Mutations in a minibinder designed against D-alanyl-D-alanine dipeptidase

The target is D-alanyl-D-alanine dipeptidase from Cellvibrionales.

Target sequence: MDAKQSWLLALVVLTACAADNSEPPVQMEAVSAADIRVDMKYHSGDNLVGEPLDGYEANRCLLAPEAASALKEVASDLSTLGLGLVIFDCYRPQQAVNHFVRWVSEPEDFSTKEAFYPREEKSQMFARGYIAERSGHSRGATVDLGLYRLESGDLVDMGTGFDFMDERSATEFPLEDSLAVQNRLLLRDAMAARGFVNYFQEWWHYTFKPEPWPEQYFDFPVQ

Starting binder sequence: MIKEQIKRLDKAMEENLEEFKKVAKRYKAGKLSKKDFLEKLAEAGIYNQALADAREFLVEELKK

Predicted starting complex, target first:
């Protein structure tokens, strides 16, 4: 066998081995509308890890087209009440989830604890259900969001902040501030009317049902 | 059978969303009070939730 031919075959094998033979990428839509504000917390680093997560290369909300369309309808409905949507997360690449998992395994440094999990231990987040090795966000039909007032631009008070890992963040938690409870329920009603189902432990977390890709977890970057 | 019922639930969910779209249009046009709009919003959401839950139950039955 010719030595040059052996090297060419090795290069072809290396190129083929480097080529990703995973399923073709699904078609996700970047959400954009006048009354939707996008503030991807895992892109900006304003999150409980304290830094941008792997795979967030742009401040873009990617969702399955059906979920993106439904979300724009929610925004249109809420605009008639003087409210807009502020989006904190959408499609989450598996590499970002893996980044989260690594962070949980690292020693506590307290840098974000008071802001995001003052009553939780970092090491207990799997057991408490706040972090998992696979996230519904990686299936492309889940969004984390809140409300803002169109007139002032101010965030609506939801009682706790996004990613505040505490029982007080459960959607129906009986907060003493009845207005914050009303705001959570208004968001839930508006989202549900357009096909989204709330996760009961997190007032911000919604999944479009039926999901177009209910068994698939993706890892392509948010670009 | 189960697959056909899932298709019927999908259709019902689509119809519910289209009906609520008409409600939202009426409210924006000033033909519906805020109170009535919020009631219709909640009703559409409750029904959509129930349909989605039923659909998910049937999907899980297919896996058995």
């Amino acid at each position: 066998m010719d030595a040059k031919q052996s090297w060419l075959l090795a290069l072809v094998v290396l190129t083929a081995c480097a080529a990703d033979n995973s399923e073709p990428p699904v078609q996700m839509e970047a959400v954009s509308a006048a009354d939707i504000r996008v503030d991807m917390k895992y892109h900006s680093g304003d999150n409980l890890v304290g830094e941008p997560l792997d795979g967030y290369e742009a401040n873009r909300c990617l969702l399955a087209p059906e979920a993106a369309s439904a979300l724009k309808e929610v925004a249109s409905d809420l605009s008639t009440l003087g409210l807009g949507l502020v989006i904190f997360d959408c499609y989450r690449p598996q590499q970002a989830v893996n980044h989260f998992v690594r962070w949980v395994s690292e020693p506590e440094d307290f840098s974000t604890k008071e802001a995001f999990y003052p009553r939780e231990e970092k090491s207990q987040m799997f057991a408490r259900g706040y972090i998992a090795e696979r996230s519904g966000h990686s299936r492309g039909a889940t969004v984390d969001l809140g409300l803002y007032r169109l007139e002032s631009g101010d965030l609506v008070d939801m009682g706790t902040g996004f990613d505040f890992m505490d029982e007080r963040s459960a959607t129906e938690f009986p907060l003493e501030d009845s207005l914050a409870v009303q705001n959570r329920l208004l968001l839930r009603d508006a989202m549900a009317a357009r096909g989204f189902v709330n996760y009961f432990q997190e007032w911000w977390h919604y999944t479009f049902k039926p999901e177009p890709w209910p068994e698939q977890y993706f890892d392509f970057p948010v670009q | 059978m189960i697959k056909e019922q899932i298709k019927r639930l999908d259709k019902a969910m689509e119809e519910n969303l289209e009906e609520f779209k008409k409600v939202a249009k009426r409210y924006k046009a000033g033909k519906l009070s805020k109170k009535d709009f919020l009631e219709k919003l909640a009703e559409a959401g409750i029904y959509n939730q129930a349909l989605a839950d039923a659909r998910e139950f049937l999907v899980e039955e297919l896996k058995k």

All structures and effects described here are computed predictions, and none has been confirmed by experiment.

The first candidate combines three binder mutations, Asp10→Tyr, Asn48→His and Glu56→Phe. In the starting design, Asp10 grazes target Pro210, Asn48 hydrogen-bonds to the backbone of target Ala192, and Glu56 forms a salt bridge with target Lys209. Together the mutations are predicted to weaken the interaction greatly, so the starting design remains the baseline. No reliable binding arrangement emerges. Losing two polar contacts may contribute, although the individual effects cannot be separated.

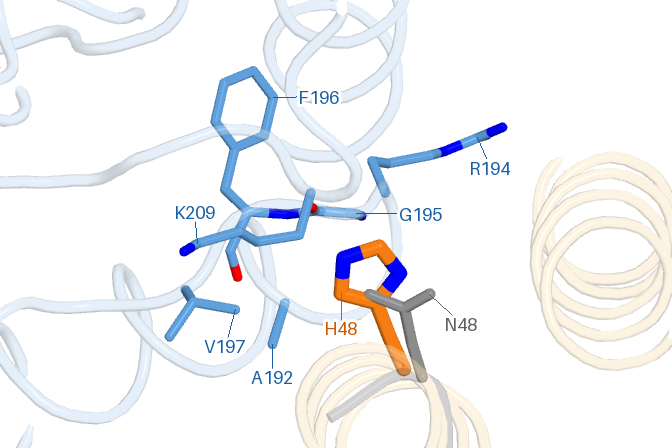
Asn48→His is overlaid on the baseline pose near target Ala192, Gly195 and Val197, with the old side chain gray, the new one orange and target residues blue. Dashes in these pictures mark polar contacts in a single prediction; only those that persist from model to model count as bonds in the text.

The next candidate carries Leu17→Ile, Lys34→Asp and Glu56→Arg. Leu17, in the binder's first helix, lies against target Arg194, while in the second helix Lys34 rests on target Leu81 and Glu56 pairs with target Lys209. Introduced into the baseline, this set boosts predicted binding sharply, and all three mutations are carried forward. Ile17 touches both Arg194 and Gly195 of the target, Asp34 has no stable partner, and Arg56 only brushes target Phe200. The branched isoleucine may fit better, but the contacts do not account for so large a gain.

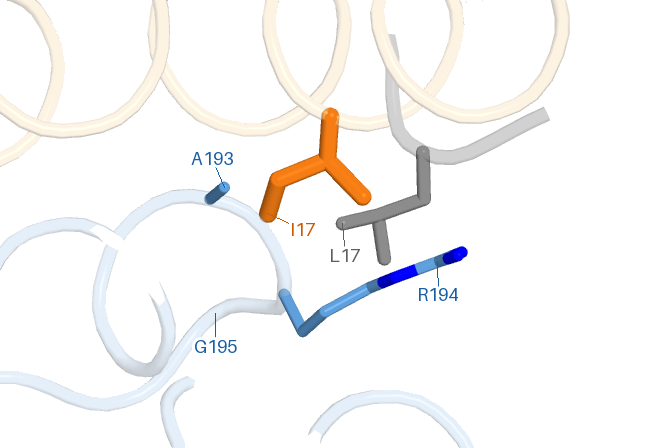
Leu17→Ile is shown beside target Ala193, Arg194 and Gly195.

Phe20→Met and Asn48→Gln are tested together. Phe20 covers target Asp77, Ala193 and Arg194, and Asn48 sits against target Ala192 and bonds to its backbone. For predicted binding, the pair is highly detrimental and is discarded. The binder has no well-defined placement. Methionine lacks the broad, rigid face of the ring, and glutamine holds its amide one carbon farther out, so either could spoil a close fit.

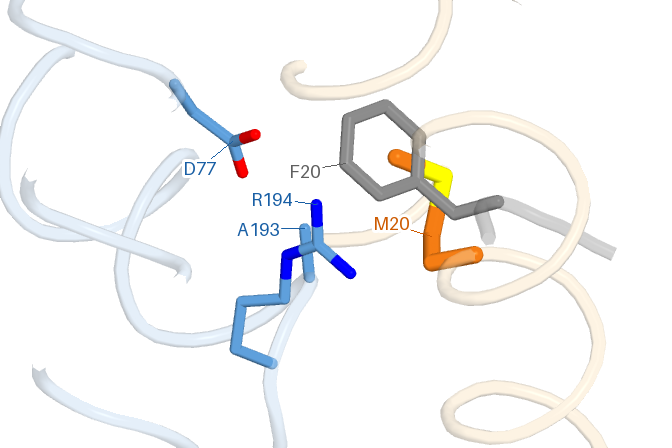
Phe20→Met is shown with target Asp77, Ala193 and Arg194.

Another candidate introduces Ala44→Arg, Gly45→Ala and Asn48→Phe along the second helix. Ala44 rests on target Ala193, Gly45 lies just within reach of target Asp189, Ala192 and Ala193, and Asn48 supplies the hydrogen bond to Ala192. With these mutations, the modelled complex is much less stable, and the baseline stands. The binder shifts: Ala45 meets target Asp189, Phe48 lies over target Ala192, Gly195 and Val197, and Arg44 finds no lasting partner. Binder Ile17, Phe37 and Ala52 lose their respective contacts with target Arg194, Asp77 and Val197. The added bulk probably displaces the helix.

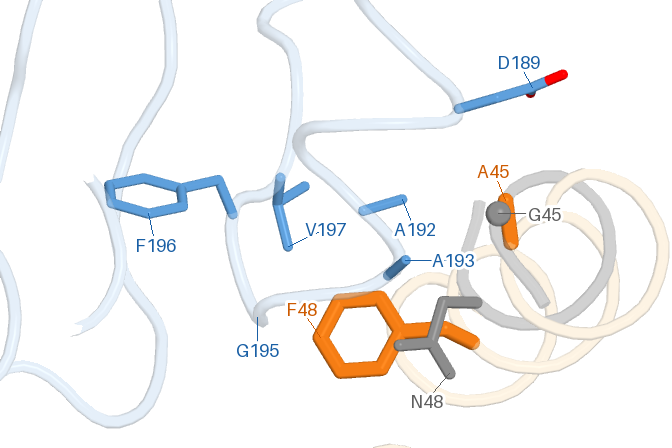
Asn48→Phe and Gly45→Ala are shown near target Asp189, Ala192, Gly195 and Val197.

Tyr27→Phe removes the hydroxyl from a first-helix residue that both leans on target Thr80 and hydrogen-bonds to it. The predicted affinity stays about where it was, and the baseline keeps tyrosine. Phe27 contacts target Thr80 and Leu81, and binder Phe37 also reaches Leu81, while Ile17 loses target Arg194 and Gly195. The hydrogen bond appears dispensable when an aromatic ring remains.

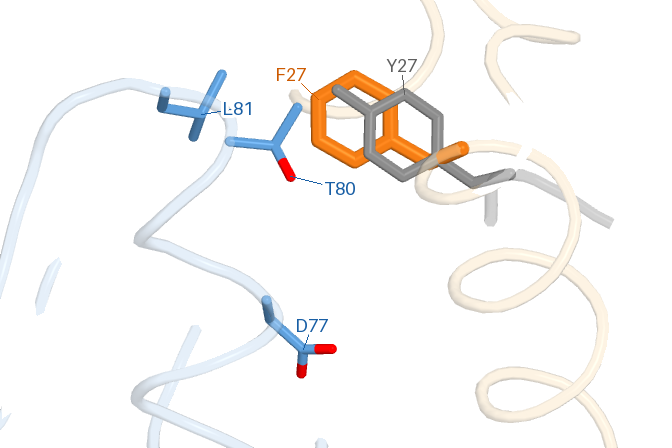
Tyr27→Phe is shown beside target Asp77, Thr80 and Leu81.

The following candidate combines Phe37→Met, Ala44→Leu and Arg56→Trp. Phe37 lies against target Asp77, Ala44 against target Ala193, and Arg56 at the fringe of target Phe200. So edited, the binder is expected to bind far less strongly, and the set is dropped. The prediction settles on no dependable complex. Leucine may be too large for position 44, though the other two changes could also contribute.

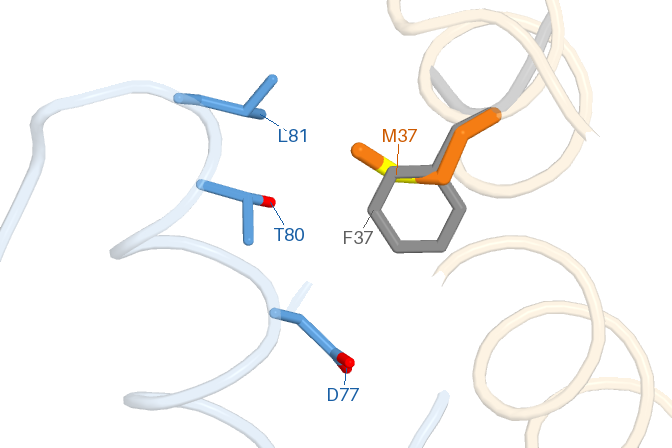
Phe37→Met is overlaid on the baseline pose near target Asp77, Thr80 and Leu81.

Leu38→Ile, Leu41→Asp and Gln49→Leu all alter the second helix. Leu38 contacts target Leu81, Leu41 covers target Asp189 and Ala190, and Gln49 lies along target Arg188. The combination severely weakens the predicted interaction and is not retained. Its position on the target is uncertain. Asp41 is a plausible cause, since it would put a negative charge beside Asp189 in place of a nonpolar contact.

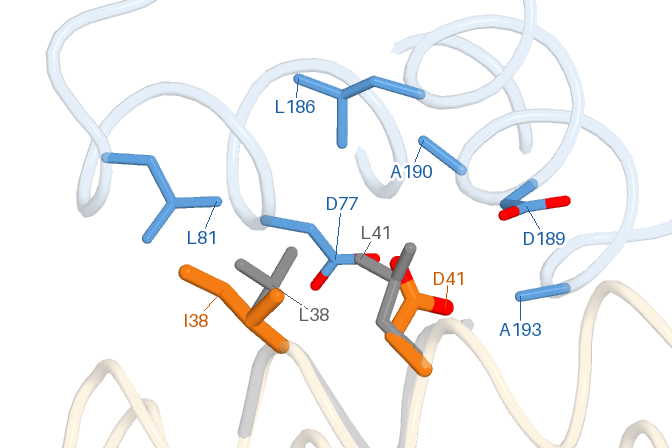
Leu41→Asp and Leu38→Ile are overlaid on the baseline pose near target Leu81, Asp189 and Ala190.

Ala44→Gln, made alone, lengthens the side chain that sits on target Ala193. This change strongly impairs modelled binding, so alanine stays. No credible pose is found. The two helices probably approach so closely here that little more than a methyl group fits, which also agrees with the candidates containing Arg44 and Leu44.

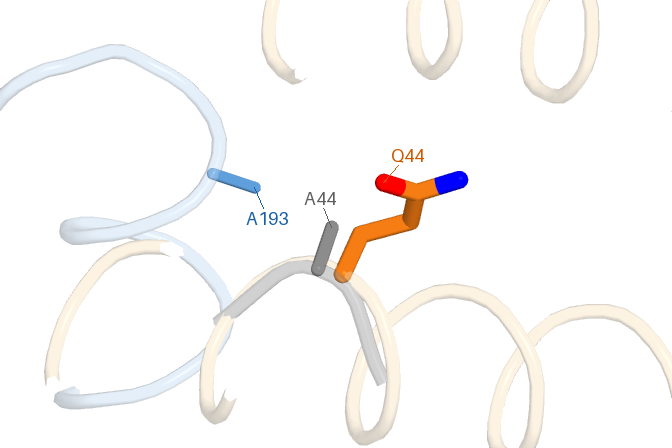
Ala44→Gln is shown opposite target Ala193.

A further candidate carries Tyr27→Thr, Ala42→Ser and Ala52→Lys. Tyr27 engages target Thr80, Ala42 skims target Asp189, and Ala52 rests on Val197 in a target strand. As far as predicted binding goes, the set is very harmful, and the baseline is unchanged. The binder cannot be placed with confidence. Threonine gives up the ring that phenylalanine preserved, and Lys52 may crowd Val197 or be repelled by nearby target Lys209.

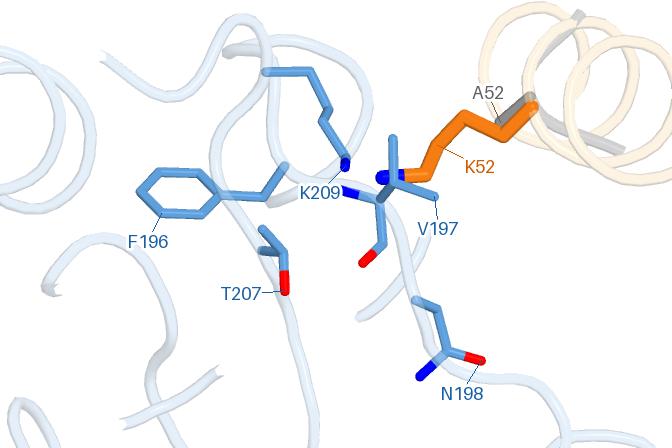
Ala52→Lys is overlaid on the baseline pose near target Val197 and Lys209.

Lys28→Arg keeps the positive charge on a first-helix residue that hydrogen-bonds to target Ser76. With this mutation, the complex is predicted to be far less stable, and lysine is retained. The binder adopts a different pose, in which Arg28 lies against target Leu185 and Asp189, forms a salt bridge with Asp189 and approaches the like-charged target Arg188. The larger guanidinium group may suit the Ser76 site poorly, and a new salt bridge evidently does not ensure a better interface.

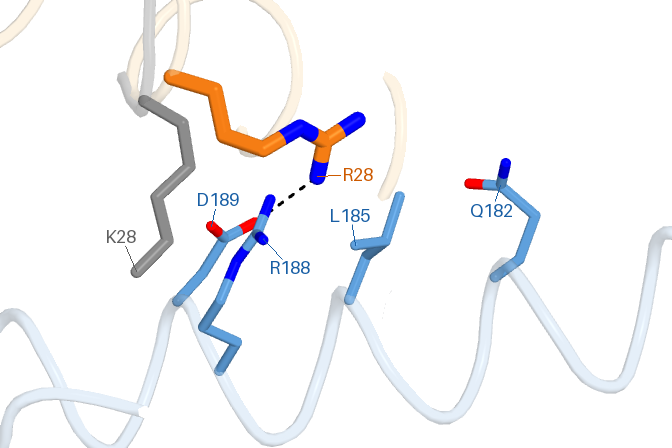
Lys28→Arg is shown near target Leu185, Arg188 and Asp189, with the old binder overlaid on the new pose.

Gly45→Ala, Asn48→Arg and Gln49→Glu form the next candidate. Gly45 lightly touches target Asp189, Ala192 and Ala193, Asn48 bonds to the Ala192 backbone, and Gln49 contacts target Arg188. The computed affinity falls steeply, and the mutations are set aside. No convincing arrangement results. Glu49 could in principle pair with Arg188, but any such benefit may be outweighed by crowding at position 45 or the loss of the short amide at 48.

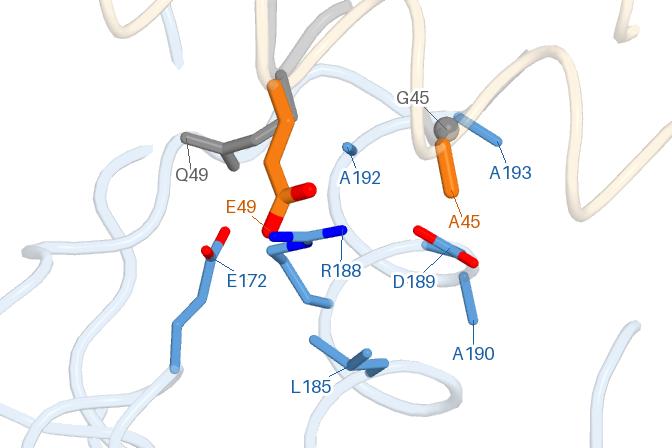
Gln49→Glu and Gly45→Ala are overlaid on the baseline pose near target Arg188, Asp189 and Ala192.

Phe20→Arg, Ala24→Trp and Lys28→Ser run along one face of the first helix. Phe20 spans target Asp77, Ala193 and Arg194, Ala24 grazes Asp77 and Arg194, and Lys28 bonds to target Ser76. This binder is predicted to bind much less strongly and is not kept. Its docking is unresolved. Arg20 would bring a positive charge close to Arg194, tryptophan may not fit at 24, and serine is probably too short to replace Lys28.

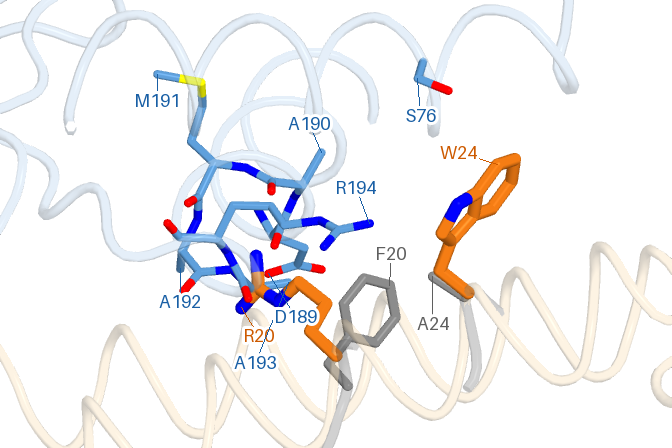
Phe20→Arg and Ala24→Trp are overlaid on the baseline pose near target Ser76, Ala193 and Arg194.

Another combination is Phe20→Trp, Leu41→Asn and Asn48→Val. The original residues all meet one target helix, Phe20 at Ala193 and Arg194, Leu41 at Asp189 and Ala190, and Asn48 at Ala192. The mutations greatly weaken the modelled interaction, leaving the baseline in place. There is no trustworthy pose to inspect. Tryptophan may be oversized, asparagine makes a nonpolar contact polar, and the valine side chain cannot form a hydrogen bond.

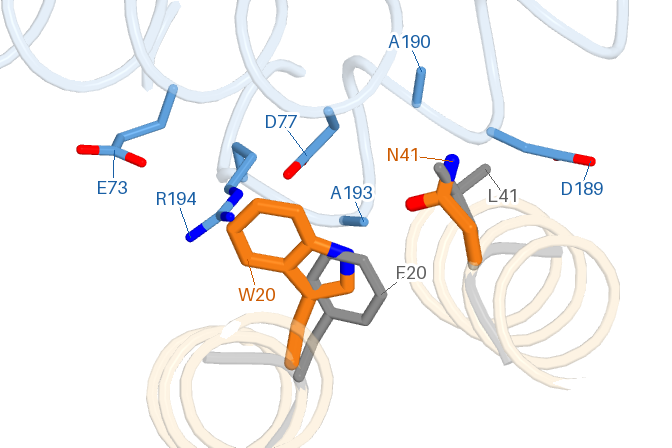
Leu41→Asn and Phe20→Trp are overlaid on the baseline pose near target Asp77, Asp189, Ala190 and Arg194.

Ile17→Phe, Gln49→Glu and Arg56→Thr are then combined. Ile17 touches target Arg194 and Gly195, Gln49 lies on target Arg188, and Arg56 has only marginal contact with target Phe200. Placed in the baseline, they impair predicted binding badly and go no further. The complex is poorly defined. A ring may be too bulky at 17, where leucine and isoleucine both fit, but Glu49 has now appeared in two much weaker candidates and may share responsibility.

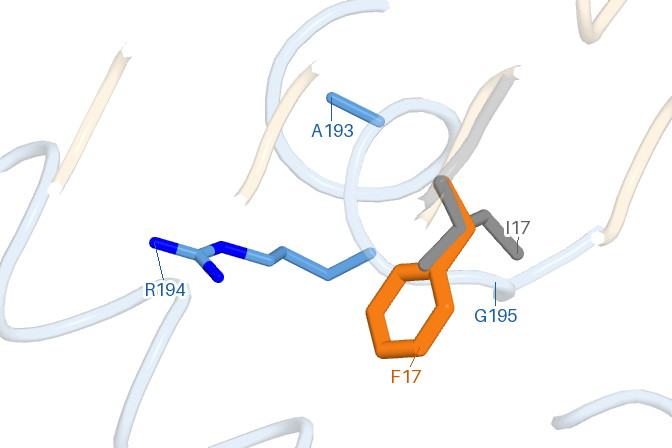
Ile17→Phe is overlaid on the baseline pose beside target Ala193, Arg194 and Gly195.

Phe37→Arg and Leu41→Ala change adjacent turns of the second helix, where Phe37 contacts target Asp77 and Leu41 contacts target Asp189 and Ala190. The pair is computed to be highly detrimental to binding and is rejected. No clear binding mode remains. Although arginine could pair with Asp77, removing two large hydrophobic side chains probably leaves the space between these target helices poorly filled.

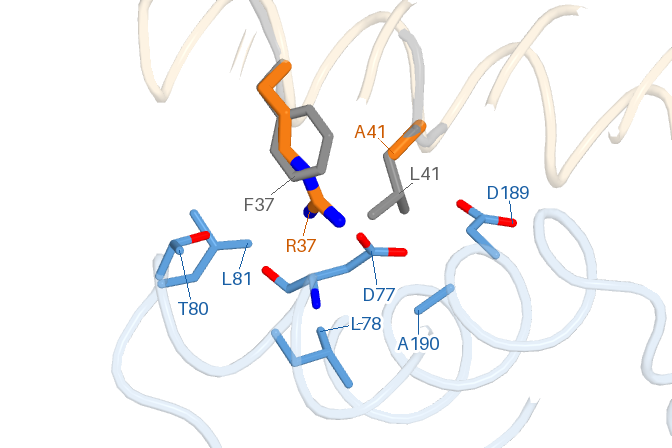
Leu41→Ala and Phe37→Arg are overlaid on the baseline pose near target Asp77, Leu81, Asp189 and Ala190.

Met13→Lys replaces a first-helix residue that only brushes target Val197. With lysine here, the predicted complex is more stable, and this candidate becomes the baseline. Lys13 hydrogen-bonds to the backbone of Lys209 in a target loop. Binder Lys28 also settles against target Ser76 and Phe37 against target Leu81, while Ile17 loses target Arg194 and Gly195. The gain probably comes from turning a marginal contact into a polar anchor, with the lysine amine reaching a backbone carbonyl.

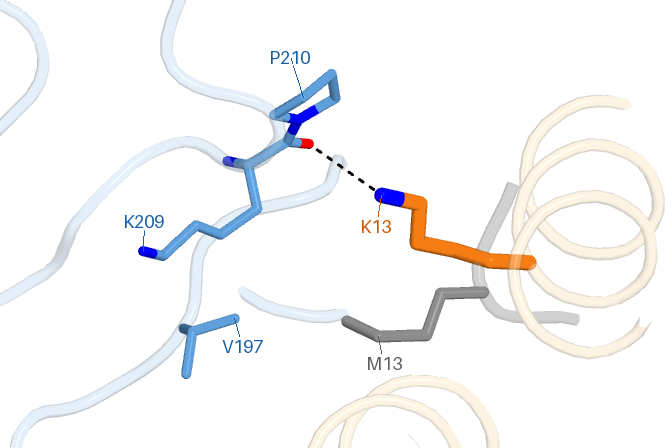
Met13→Lys is shown with target Val197, Lys209 and Pro210.

The next candidate contains Tyr27→Gln, Lys28→Trp and Phe37→Trp. All three sites face one target helix, with Tyr27 on Thr80, Lys28 bonded to Ser76, and Phe37 on Asp77 and Leu81. The predicted affinity drops sharply, so the baseline is kept. The binder has no reliable orientation. Losing the ring at 27 and the amine at 28 while adding two bulky indoles plausibly disrupts this patch.

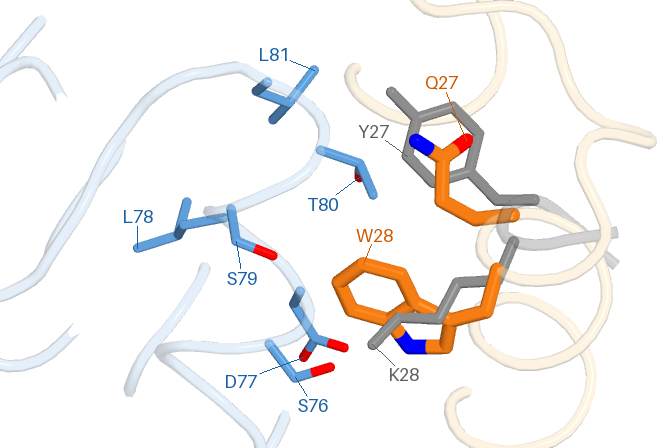
Lys28→Trp and Tyr27→Gln are overlaid on the baseline pose near target Ser76, Thr80 and Leu81.

Lys21→Arg is paired with Arg56→Glu, which restores the starting residue. Lys21 makes slight contact with target Glu73 and Arg194, and Arg56 by now has no consistent partner. The edited binder is expected to bind more strongly, and both mutations are adopted. Arg21 forms a salt bridge with Glu73 despite lying near the like-charged Arg194, while Glu56 merely grazes target Lys209. Binder Ile17, Tyr27 and Leu41 gain contacts with target Arg194, Leu81 and Ala193, respectively, whereas Phe20 loses target Asp77 and Leu38 loses Leu81. The salt bridge is a likely contributor, but neither mutation is tested alone.

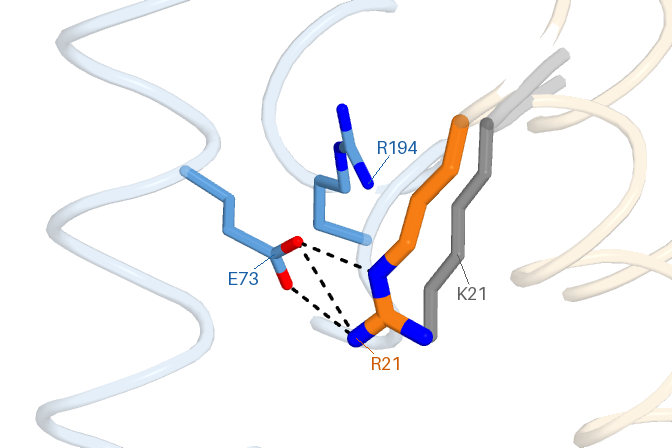
Lys21→Arg is shown with target Glu73 and Arg194.

This last baseline is the best design overall, with a confidently modelled interface and much stronger predicted binding than the start. It differs from the starting binder by Met13→Lys, Leu17→Ile, Lys21→Arg and Lys34→Asp.

Final binder sequence: MIKEQIKRLDKAKEENIEEFRKVAKRYKAGKLSDKDFLEKLAEAGIYNQALADAREFLVEELKK

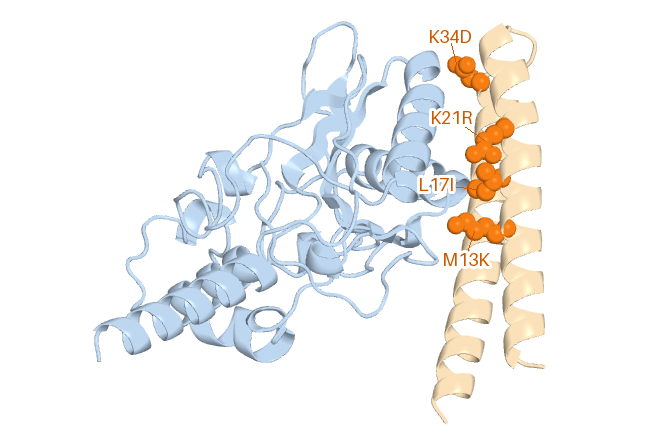
The whole final complex is shown with the target pale blue, the binder pale orange and side chains that differ from the start as orange spheres.

The predictions favor a binder that fits closely against two target helices, one bearing Asp77, Thr80 and Leu81 and the other Asp189 through Arg194. On the binder, this means hydrophobic Phe20, Phe37 and Leu41, an aliphatic residue at 17, an aromatic ring at 27 and a small alanine at 44. The favored polar contacts run from binder Lys13 to the target Lys209 backbone, Arg21 to Glu73, Lys28 to Ser76 and Thr80, and Asn48 to the backbone of Ala192 and Ala193. Position 56 contributes little direct contact and accepts either charge.

The clearest changes to avoid are enlarging Ala44 and exchanging Lys28 for arginine, each supported by a single-mutation candidate. The predictions also disfavor replacing Phe20, Phe37, Leu41 or Asn48, or adding a methyl group at Gly45, although that evidence comes only from combined mutations.